# A nanobody interface with a phage gp6-like head-tail connector protein

Target, a phage gp6-like head-tail connector protein from Enterobacterales: MTDFVTLKEVKDHLRRYIDEENDWLEDTISDASATVLDYVKGHRDEFIDEKGELIEGAALRRVRRGTLALIAVLDRIRAGEDKTAFPDGDLPFSVKAILRTLHVPTII

Starting nanobody: QVQLVESGGGLVQAGGSLRLSCAASGRTFRLLVVGWFRQAPGKERDIVAAINRSGRSTYYADSVKGRFTISRDNAKNTVYLQMNSLKPEDTAVYYCNAAVLNTETFELYRSWGQGTQVTVSS

The two are predicted to dock like this:
């Protein structure tokens, strides 16, 4: 499974450096990367080569930004910062907006 | 949208146990991170425990470590909180909250349950 961001990048994004969180954050990186890849899979060849390595460029930069945004959403549930911030049905728009140009709907 | 329904709350004596359930229902969804939160009278809502999608990673607030266990059954779209060695300070309304993915649209959103009361008597 290809991870799009590193643990250090996530800690920098969250501005939090607690080693006890490493296992949680690494699993969250894996979950978020898989979710983002499913969303943008129609453009996979723009940011993943035939060897499975990442291709630097505008597509990868968007994928990394979207992955970080999703991780922040998932982390806020664990951190308890959602006490009053997300009423029922509230959607964190930024993840989908960041990735919209990389999404291709399945054609049946 | 997904609906989350908590159950399993009630009145229990100190030292007792309860098992809470958070059942998700709806169409075309996947639960990602799920957390249990609680709110005691006059206090803010606080995190109790959280679990990732695979169930391999969990988080517990210090006040419940060793006493509470979070688990999930993805086939039933249900998350559990096993609460052992209950104390009067565990008295609160317990809520589940999930990051939810719509598997048709790939929209990500958050959903809260309505809460279930846990009362621990001395």
């Amino acid at each position: 499974m290809t991870d799009f961001v590193t643990l250090k990048e996530v800690k920098d994004h969250l501005r939090r450096y607690i080693d006890e969180e490493n296992d949680w954050l690494e699993d969250t990186i894996s979950d978020a990367s898989a979710t983002v890849l499913d969303y943008v899979k129609g453009h996979r060849d723009e940011f993943i080569d035939e060897k499975g390595e990442l291709i630097e460029g505008a597509a990868l930069r968007r994928v990394r930004r979207g992955t970080l945004a999703l991780i922040a959403v998932l982390d806020r549930i664990r951190a308890g910062e959602d006490k009053t911030a997300f009423p029922d049905g509230d959607l964190p728009f930024s993840v989908k907006a960041i990735l919209r140009t990389l999404h291709v709907p399945t054609i049946i | 949208q997904v609906q989350l329904v908590e159950s399993g709350g009630g009145l229990v004596q100190a030292g007792g146990s309860l098992r809470l359930s958070c059942a998700a229902s709806g169409r075309t969804f996947r639960l990602l991170v799920v957390g249990w939160f609680r709110q005691a009278p006059g206090k803010e809502r606080d995190i109790v425990a959280a679990i990732n999608r695979s169930g391999r990673s969990t988080y517990y607030a210090d006040s419940v470590k060793g006493r509470f266990t979070i688990s999930r059954d993805n086939a039933k779209n249900t998350v559990y909180l096993q609460m052992n060695s209950l104390k009067p300070e565990d008295t609160a309304v317990y809520y589940c909250n999930a990051a939810v993915l719509n598997t048709e649209t790939f929209e990500l959103y958050r959903s809260w349950g309505q809460g279930t009361q846990v009362t621990v008597s001395s």

The site combines a hydrophobic patch (target W24, L70, V73, L74 and I77), an acidic helical face (D27, D31 and D38) and a loop beginning at G80. The nanobody meets it with all three CDRs and part of its framework. Residues are numbered sequentially along each chain rather than by an antibody scheme, and every mutation is in the nanobody.

All structures, and all judgments of whether a mutation helps or harms binding, are computed rather than measured. Each step modifies the working design, the best one so far.

## CDR3 at the hydrophobic patch

Step 1 makes A99→I/L108→V. A99 only grazes target L74 and I77, while L108 rests on L70 and V73. Predicted affinity rises, and the pair enters the working design. I99 packs against target V73, L74 and I77, and V108 lies on L70 and L91. Isoleucine plausibly fills space that alanine leaves empty, although the mutations are not tested separately. The gain comes despite lost contacts, including the salt bridge from nanobody E44 to target K83.

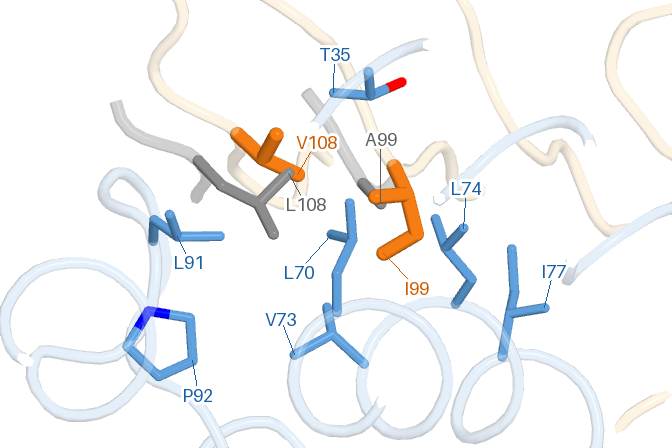
L108→V/A99→I near target L70, V73, L74, I77 and L91, with old side chains in gray, new ones in orange and target residues in blue. Throughout, dashed lines are the polar contacts of just the one model drawn; the text goes by what most predictions agree on, which may be fewer bonds.

Step 2 tries I99→L/L101→R/Y109→V. I99 sits on the hydrophobic patch, L101 brushes target T35, and Y109 has no consistent partner. By the model, the variant is far less likely to bind, and it has no reliable placement on the target. Leucine branches differently from isoleucine and may fit the patch poorly, but either of the other mutations could disturb CDR3.

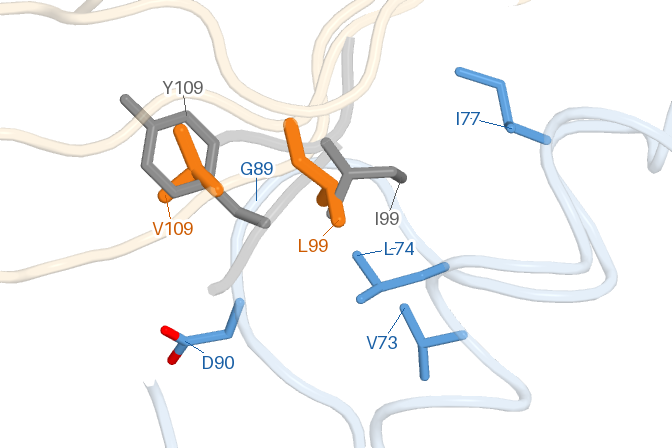
I99→L/Y109→V, overlaid on the working design's pose, near target V73, L74, I77, G89 and D90.

## CDR1 and CDR2 around target W24 and D27

Step 3 is N52→T, at a CDR2 residue that lies against target W24 and hydrogen-bonds to D27. Predicted affinity rises sharply, and T52 is carried forward. Threonine preserves both interactions and also packs on D27. Nearby, nanobody S54 gains a hydrogen bond to target D27, R56 packs against the same aspartate, and the backbone of R53 bonds to target D31. A compact, branched side chain that still offers a hydrogen bond probably lets the whole loop settle onto the helix.

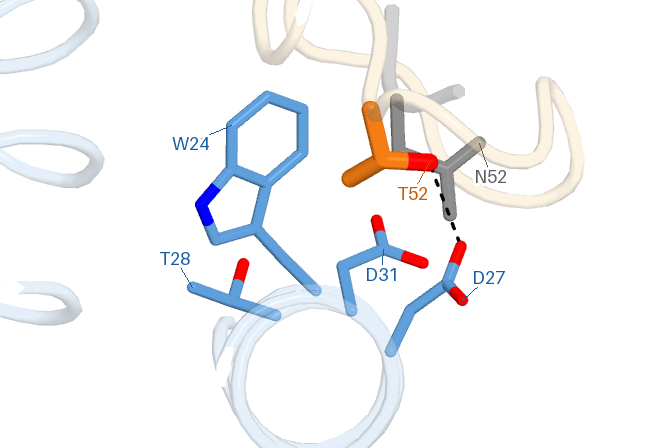
N52→T beside target W24, D27, T28 and D31.

Step 4 combines V33→A/S111→G. V33, in CDR1, contacts target W24, L74 and I77, whereas S111 only skims D88. The variant is much less likely to bind, by the model, which cannot settle on a pose. Alanine may leave a gap over the patch and glycine may loosen the base of CDR3; their shares are unknown.

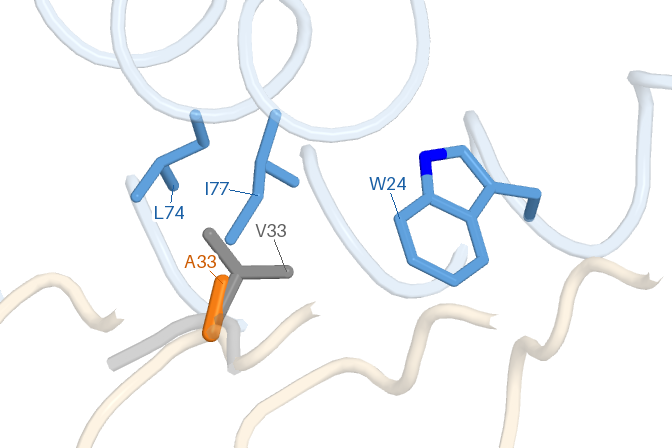
V33→A, overlaid on the working design's pose, near target W24, L74 and I77.

In step 5, V33→I/F106→G alters the same valine along with a CDR3 phenylalanine that leans on target Y39. Predicted affinity falls steeply, with no dependable pose. Glycine removes an aromatic contact and adds flexibility, which could be enough to explain the loss, so this says little about isoleucine at 33.

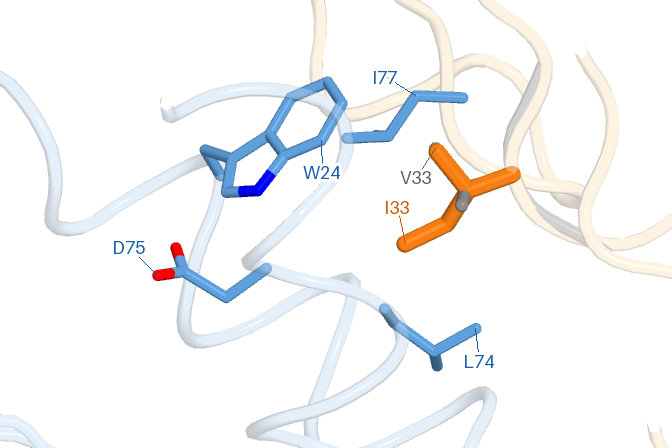
V33→I, overlaid on the working design's pose, near target W24, L74, D75 and I77.

Step 6 makes R56→D/S57→R/Y59→S in CDR2. R56 forms a salt bridge with target D27. S57 packs on W24 and hydrogen-bonds to D27 and the D23 backbone, and Y59 lies against W24 and R78. The model rates binding far less likely and finds no convincing complex. Each mutation offers a possible cause: aspartate faces a like charge, arginine crowds a serine's place, and serine cannot cover what tyrosine does.

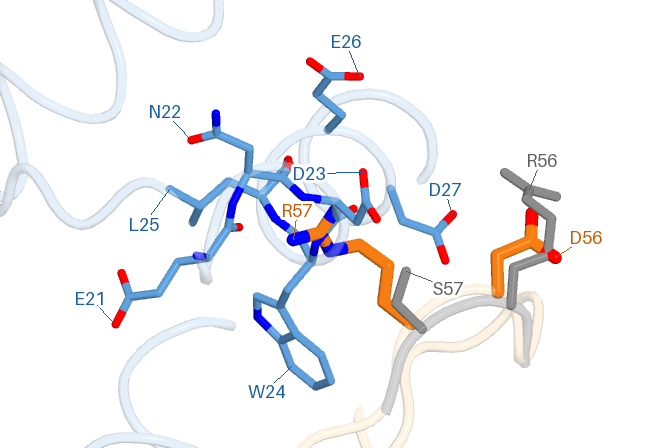
S57→R/R56→D, overlaid on the working design's pose, near target D23, W24, E26 and D27.

## CDR3 by the target loop, with CDR1 and CDR2

Step 7 tests R110→T. The arginine packs on target F86 and L91, shares a backbone hydrogen bond with G89, and lies near the like-charged R76. Predicted affinity is essentially unchanged, and the working design stays as it is. Threonine retains the packing and the backbone bond without the charge, and nanobody I99 gains packing on target V73. The long arginine side chain therefore seems dispensable.

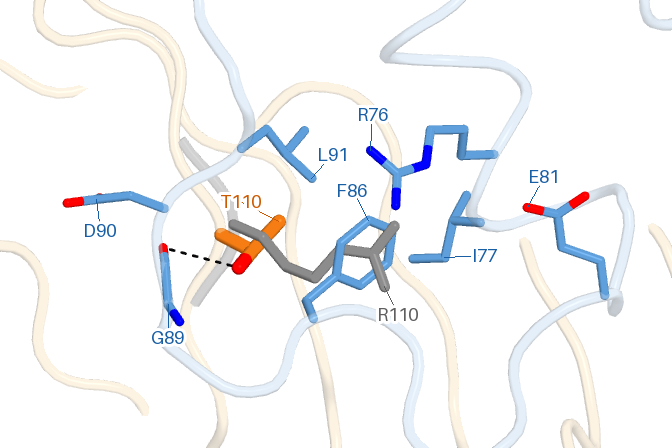
R110→T among target R76, I77, F86, G89 and L91.

Step 8 applies V33→Q/R53→M/R110→T. V33 touches target W24, L74 and I77, R53 meets D31 through packing and a backbone hydrogen bond, and R110 sits as just described. This variant is more likely to bind, by the model, and becomes the working design.

Q33 still packs on target L74 and I77 and adds a hydrogen bond to T28, suggesting that glutamine suits the boundary between the patch and a polar surface. M53 keeps arginine's contacts with D31, while T110 now rests on T84. In the framework, nanobody F37 gains packing on target G80, and nanobody R45 forms a salt bridge with D82. Since R110→T alone is neutral, the gain probably involves Q33, M53 or the combination.

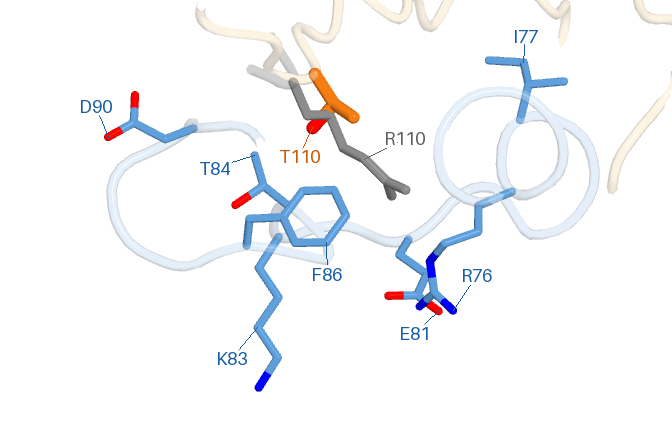
R110→T near target R76, E81, K83, T84 and F86.

Step 9 is T105→N, at a CDR3 position without a steady target contact. Predicted affinity holds level, and the mutation is not adopted. N105 only brushes target K96, so this exchange of small polar residues probably lies too far out to matter.

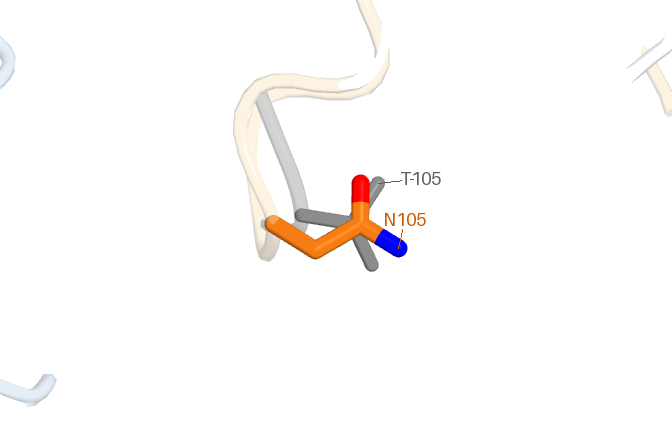
T105→N, with no target residue close enough to be drawn.

## Along the acidic helix

Step 10 introduces S54→R/S57→I/Y59→F. S54 hydrogen-bonds to target D27 and, through its backbone, to D31. S57 bonds to D23 and D27, and Y59 packs on W24 and R78. A large fall in predicted affinity follows, and no pose is trustworthy. All three mutations remove a hydroxyl, and both serines give way to bulkier residues. The likely cost is the close hydrogen bonding around D27, for which an added positive charge does not appear to compensate.

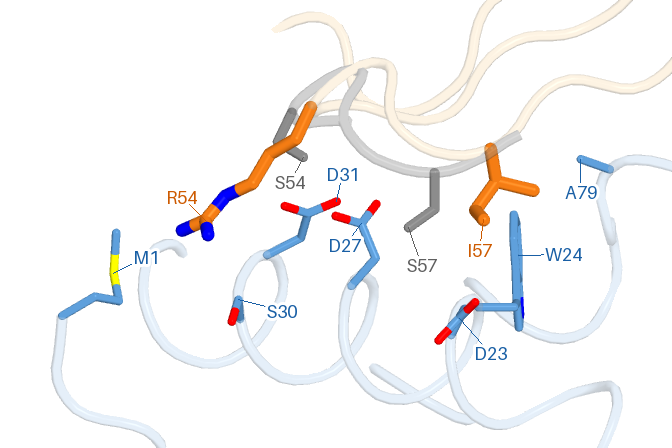
S57→I/S54→R near target D23, W24, D27, S30 and D31.

Step 11, R30→I, replaces a CDR1 arginine that forms a salt bridge with target D38. The variant is about as likely to bind as before, by the model, and R30 stays. I30 finds no steady partner, and the bridge from nanobody R45 to target D82 also disappears. Both ion pairs seem to contribute little, perhaps because water competes for them.

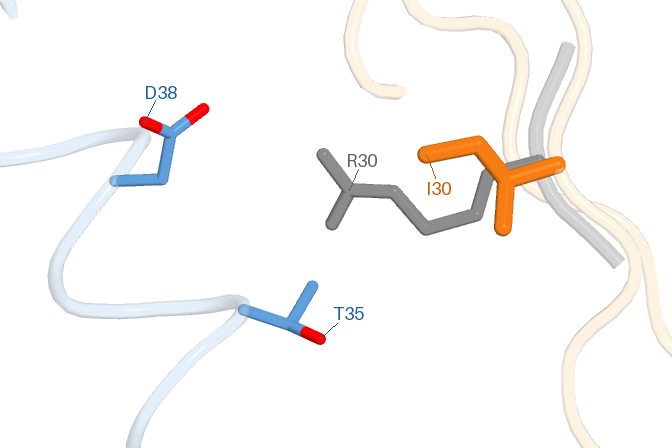
R30→I beside target T35 and D38.

## CDR3 and its neighbors across the site

Step 12 pairs Q33→V/I99→L. Both residues pack on target L74 and I77, with Q33 also bonding to T28 and I99 reaching V73. Predicted affinity falls heavily, and the model cannot place the nanobody with confidence. Valine at 33 is compatible with the earlier working designs, whereas L99 also features in step 2. Suspicion thus falls on leucine's shape, though it is never tested alone and the T28 bond is also forfeited.

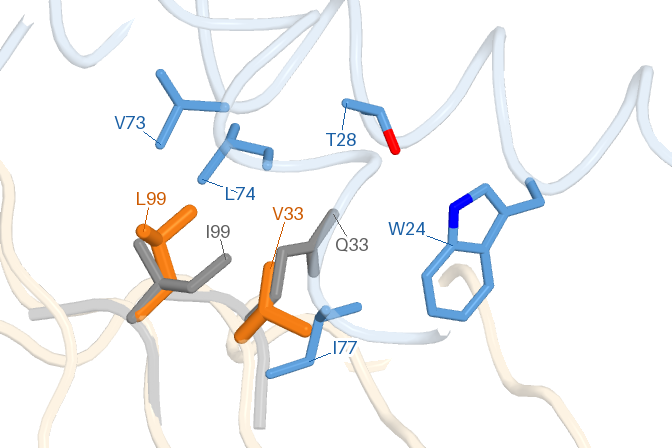
Q33→V/I99→L, overlaid on the working design's pose, near target W24, T28, V73, L74 and I77.

Step 13 makes L101→T/E107→Y/V108→E. The old residues touch the target only lightly: L101 at T35, E107 at K96, and V108 at L70 and V73. By the model, binding becomes far less likely, with no well-defined complex. Such light contacts do not explain the loss. A glutamate beside the hydrophobic patch may be costly, or CDR3 may change shape.

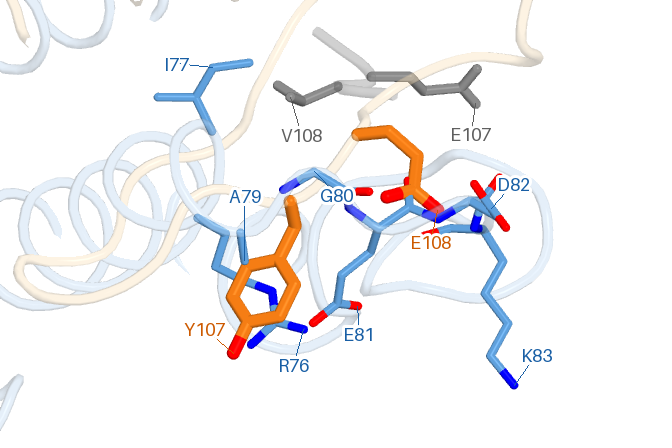
V108→E/E107→Y, overlaid on the working design's pose, near target R76, I77, E81, D82 and K83.

Step 14 tries R56→G/N97→E/Y109→S. R56 forms salt bridges with target D27 and D31, N97 grazes I77 and G80, and Y109 skims T84. Predicted affinity falls a long way, leaving the pose uncertain. Losing the arginine from the acidic face is a plausible cause, consistent with step 6, but a new charge near I77 or the missing tyrosine could also contribute.

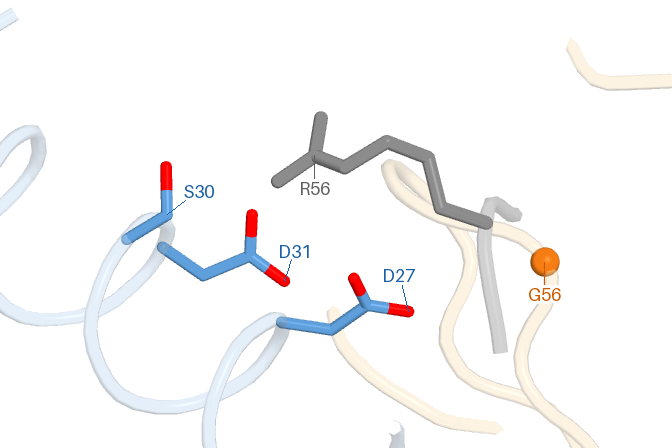
R56→G near target D27, S30 and D31.

Step 15 combines N102→D/T105→N, at CDR3 residues with no lasting target contact. Predicted affinity barely moves, and neither mutation is kept. D102 remains without a partner and N105 again brushes target K96, suggesting that this stretch faces mostly solvent.

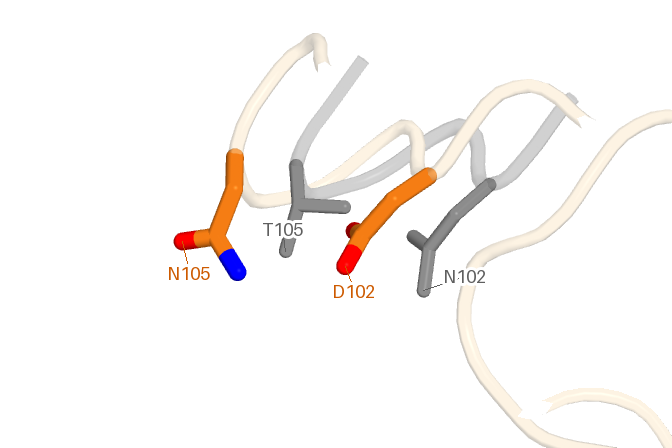
T105→N/N102→D, with no target residue close enough to be drawn.

Step 16 makes F106→M/T110→V. F106 packs on target T35 and Y39, and T110 on T84. The variant is much less likely to bind, by the model, although it retains a pose. M106 contacts Y39 but not T35, while V110 shifts to F86 and a backbone bond with G89. Nanobody W112 gains hydrogen bonds to target F86 and D88, but F37 leaves target G80, R45 loses D82, and S54 loses its backbone bond to D31. The nanobody appears to sit differently, and either the missing ring or the missing hydroxyl could be responsible.

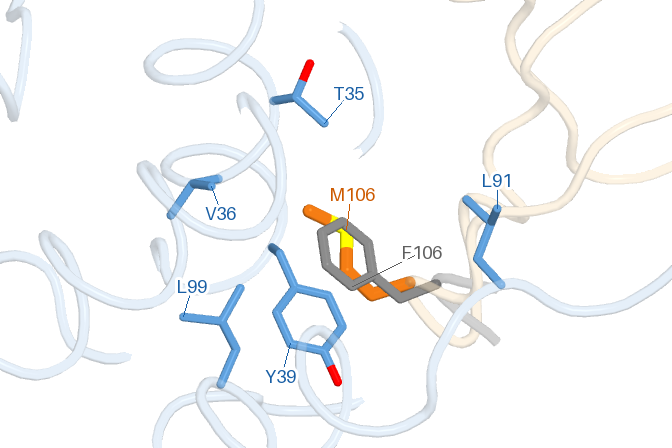
F106→M near target T35, V36, Y39, L91 and L99.

## The assembled interface

The best design comes from step 8 and carries V33→Q/N52→T/R53→M/A99→I/L108→V/R110→T. It is far more likely to bind than the starting nanobody, by the model, and its interface is predicted with moderate confidence.

Its sequence is: QVQLVESGGGLVQAGGSLRLSCAASGRTFRLLQVGWFRQAPGKERDIVAAITMSGRSTYYADSVKGRFTISRDNAKNTVYLQMNSLKPEDTAVYYCNAIVLNTETFEVYTSWGQGTQVTVSS

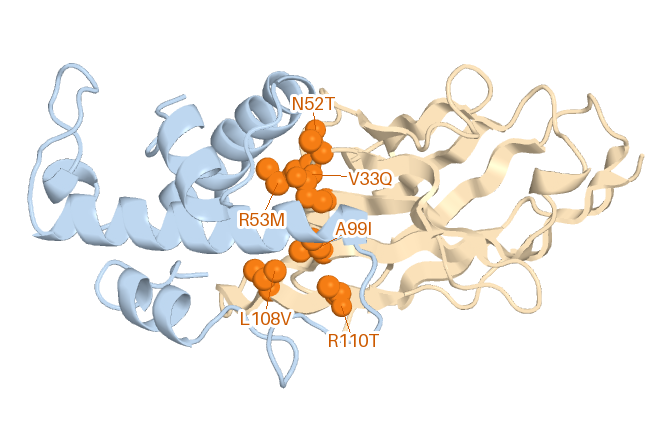
The final complex, with the target in pale blue, the nanobody in pale orange and side chains that differ from the start as orange spheres.

## What the target asks of a binder

The predictions favor a CDR2 that fits closely against target W24, D27 and D31. Threonine at nanobody position 52 has the clearest support, being the only single mutation that raises predicted affinity. Around it, the favored design has small hydrogen-bonding serines at 54 and 57, a positive arginine at 56, and tyrosine at 59 against target W24 and R78.

Over target V73, L74 and I77, the predictions favor isoleucine at 99, together with glutamine at 33, which combines packing with a hydrogen bond to target T28. An aromatic residue at 106 covers target T35 and Y39. These preferences are less certain because they come from grouped mutations. Nanobody positions 30, 102 and 105 tolerate the substitutions tried, and 110 accepts arginine or threonine.

Also on the evidence of grouped mutations, the predictions argue against bulky replacements for the CDR2 serines, loss of R56 or the ring at 106, alanine at 33, leucine at 99, and acidic side chains beside the hydrophobic patch.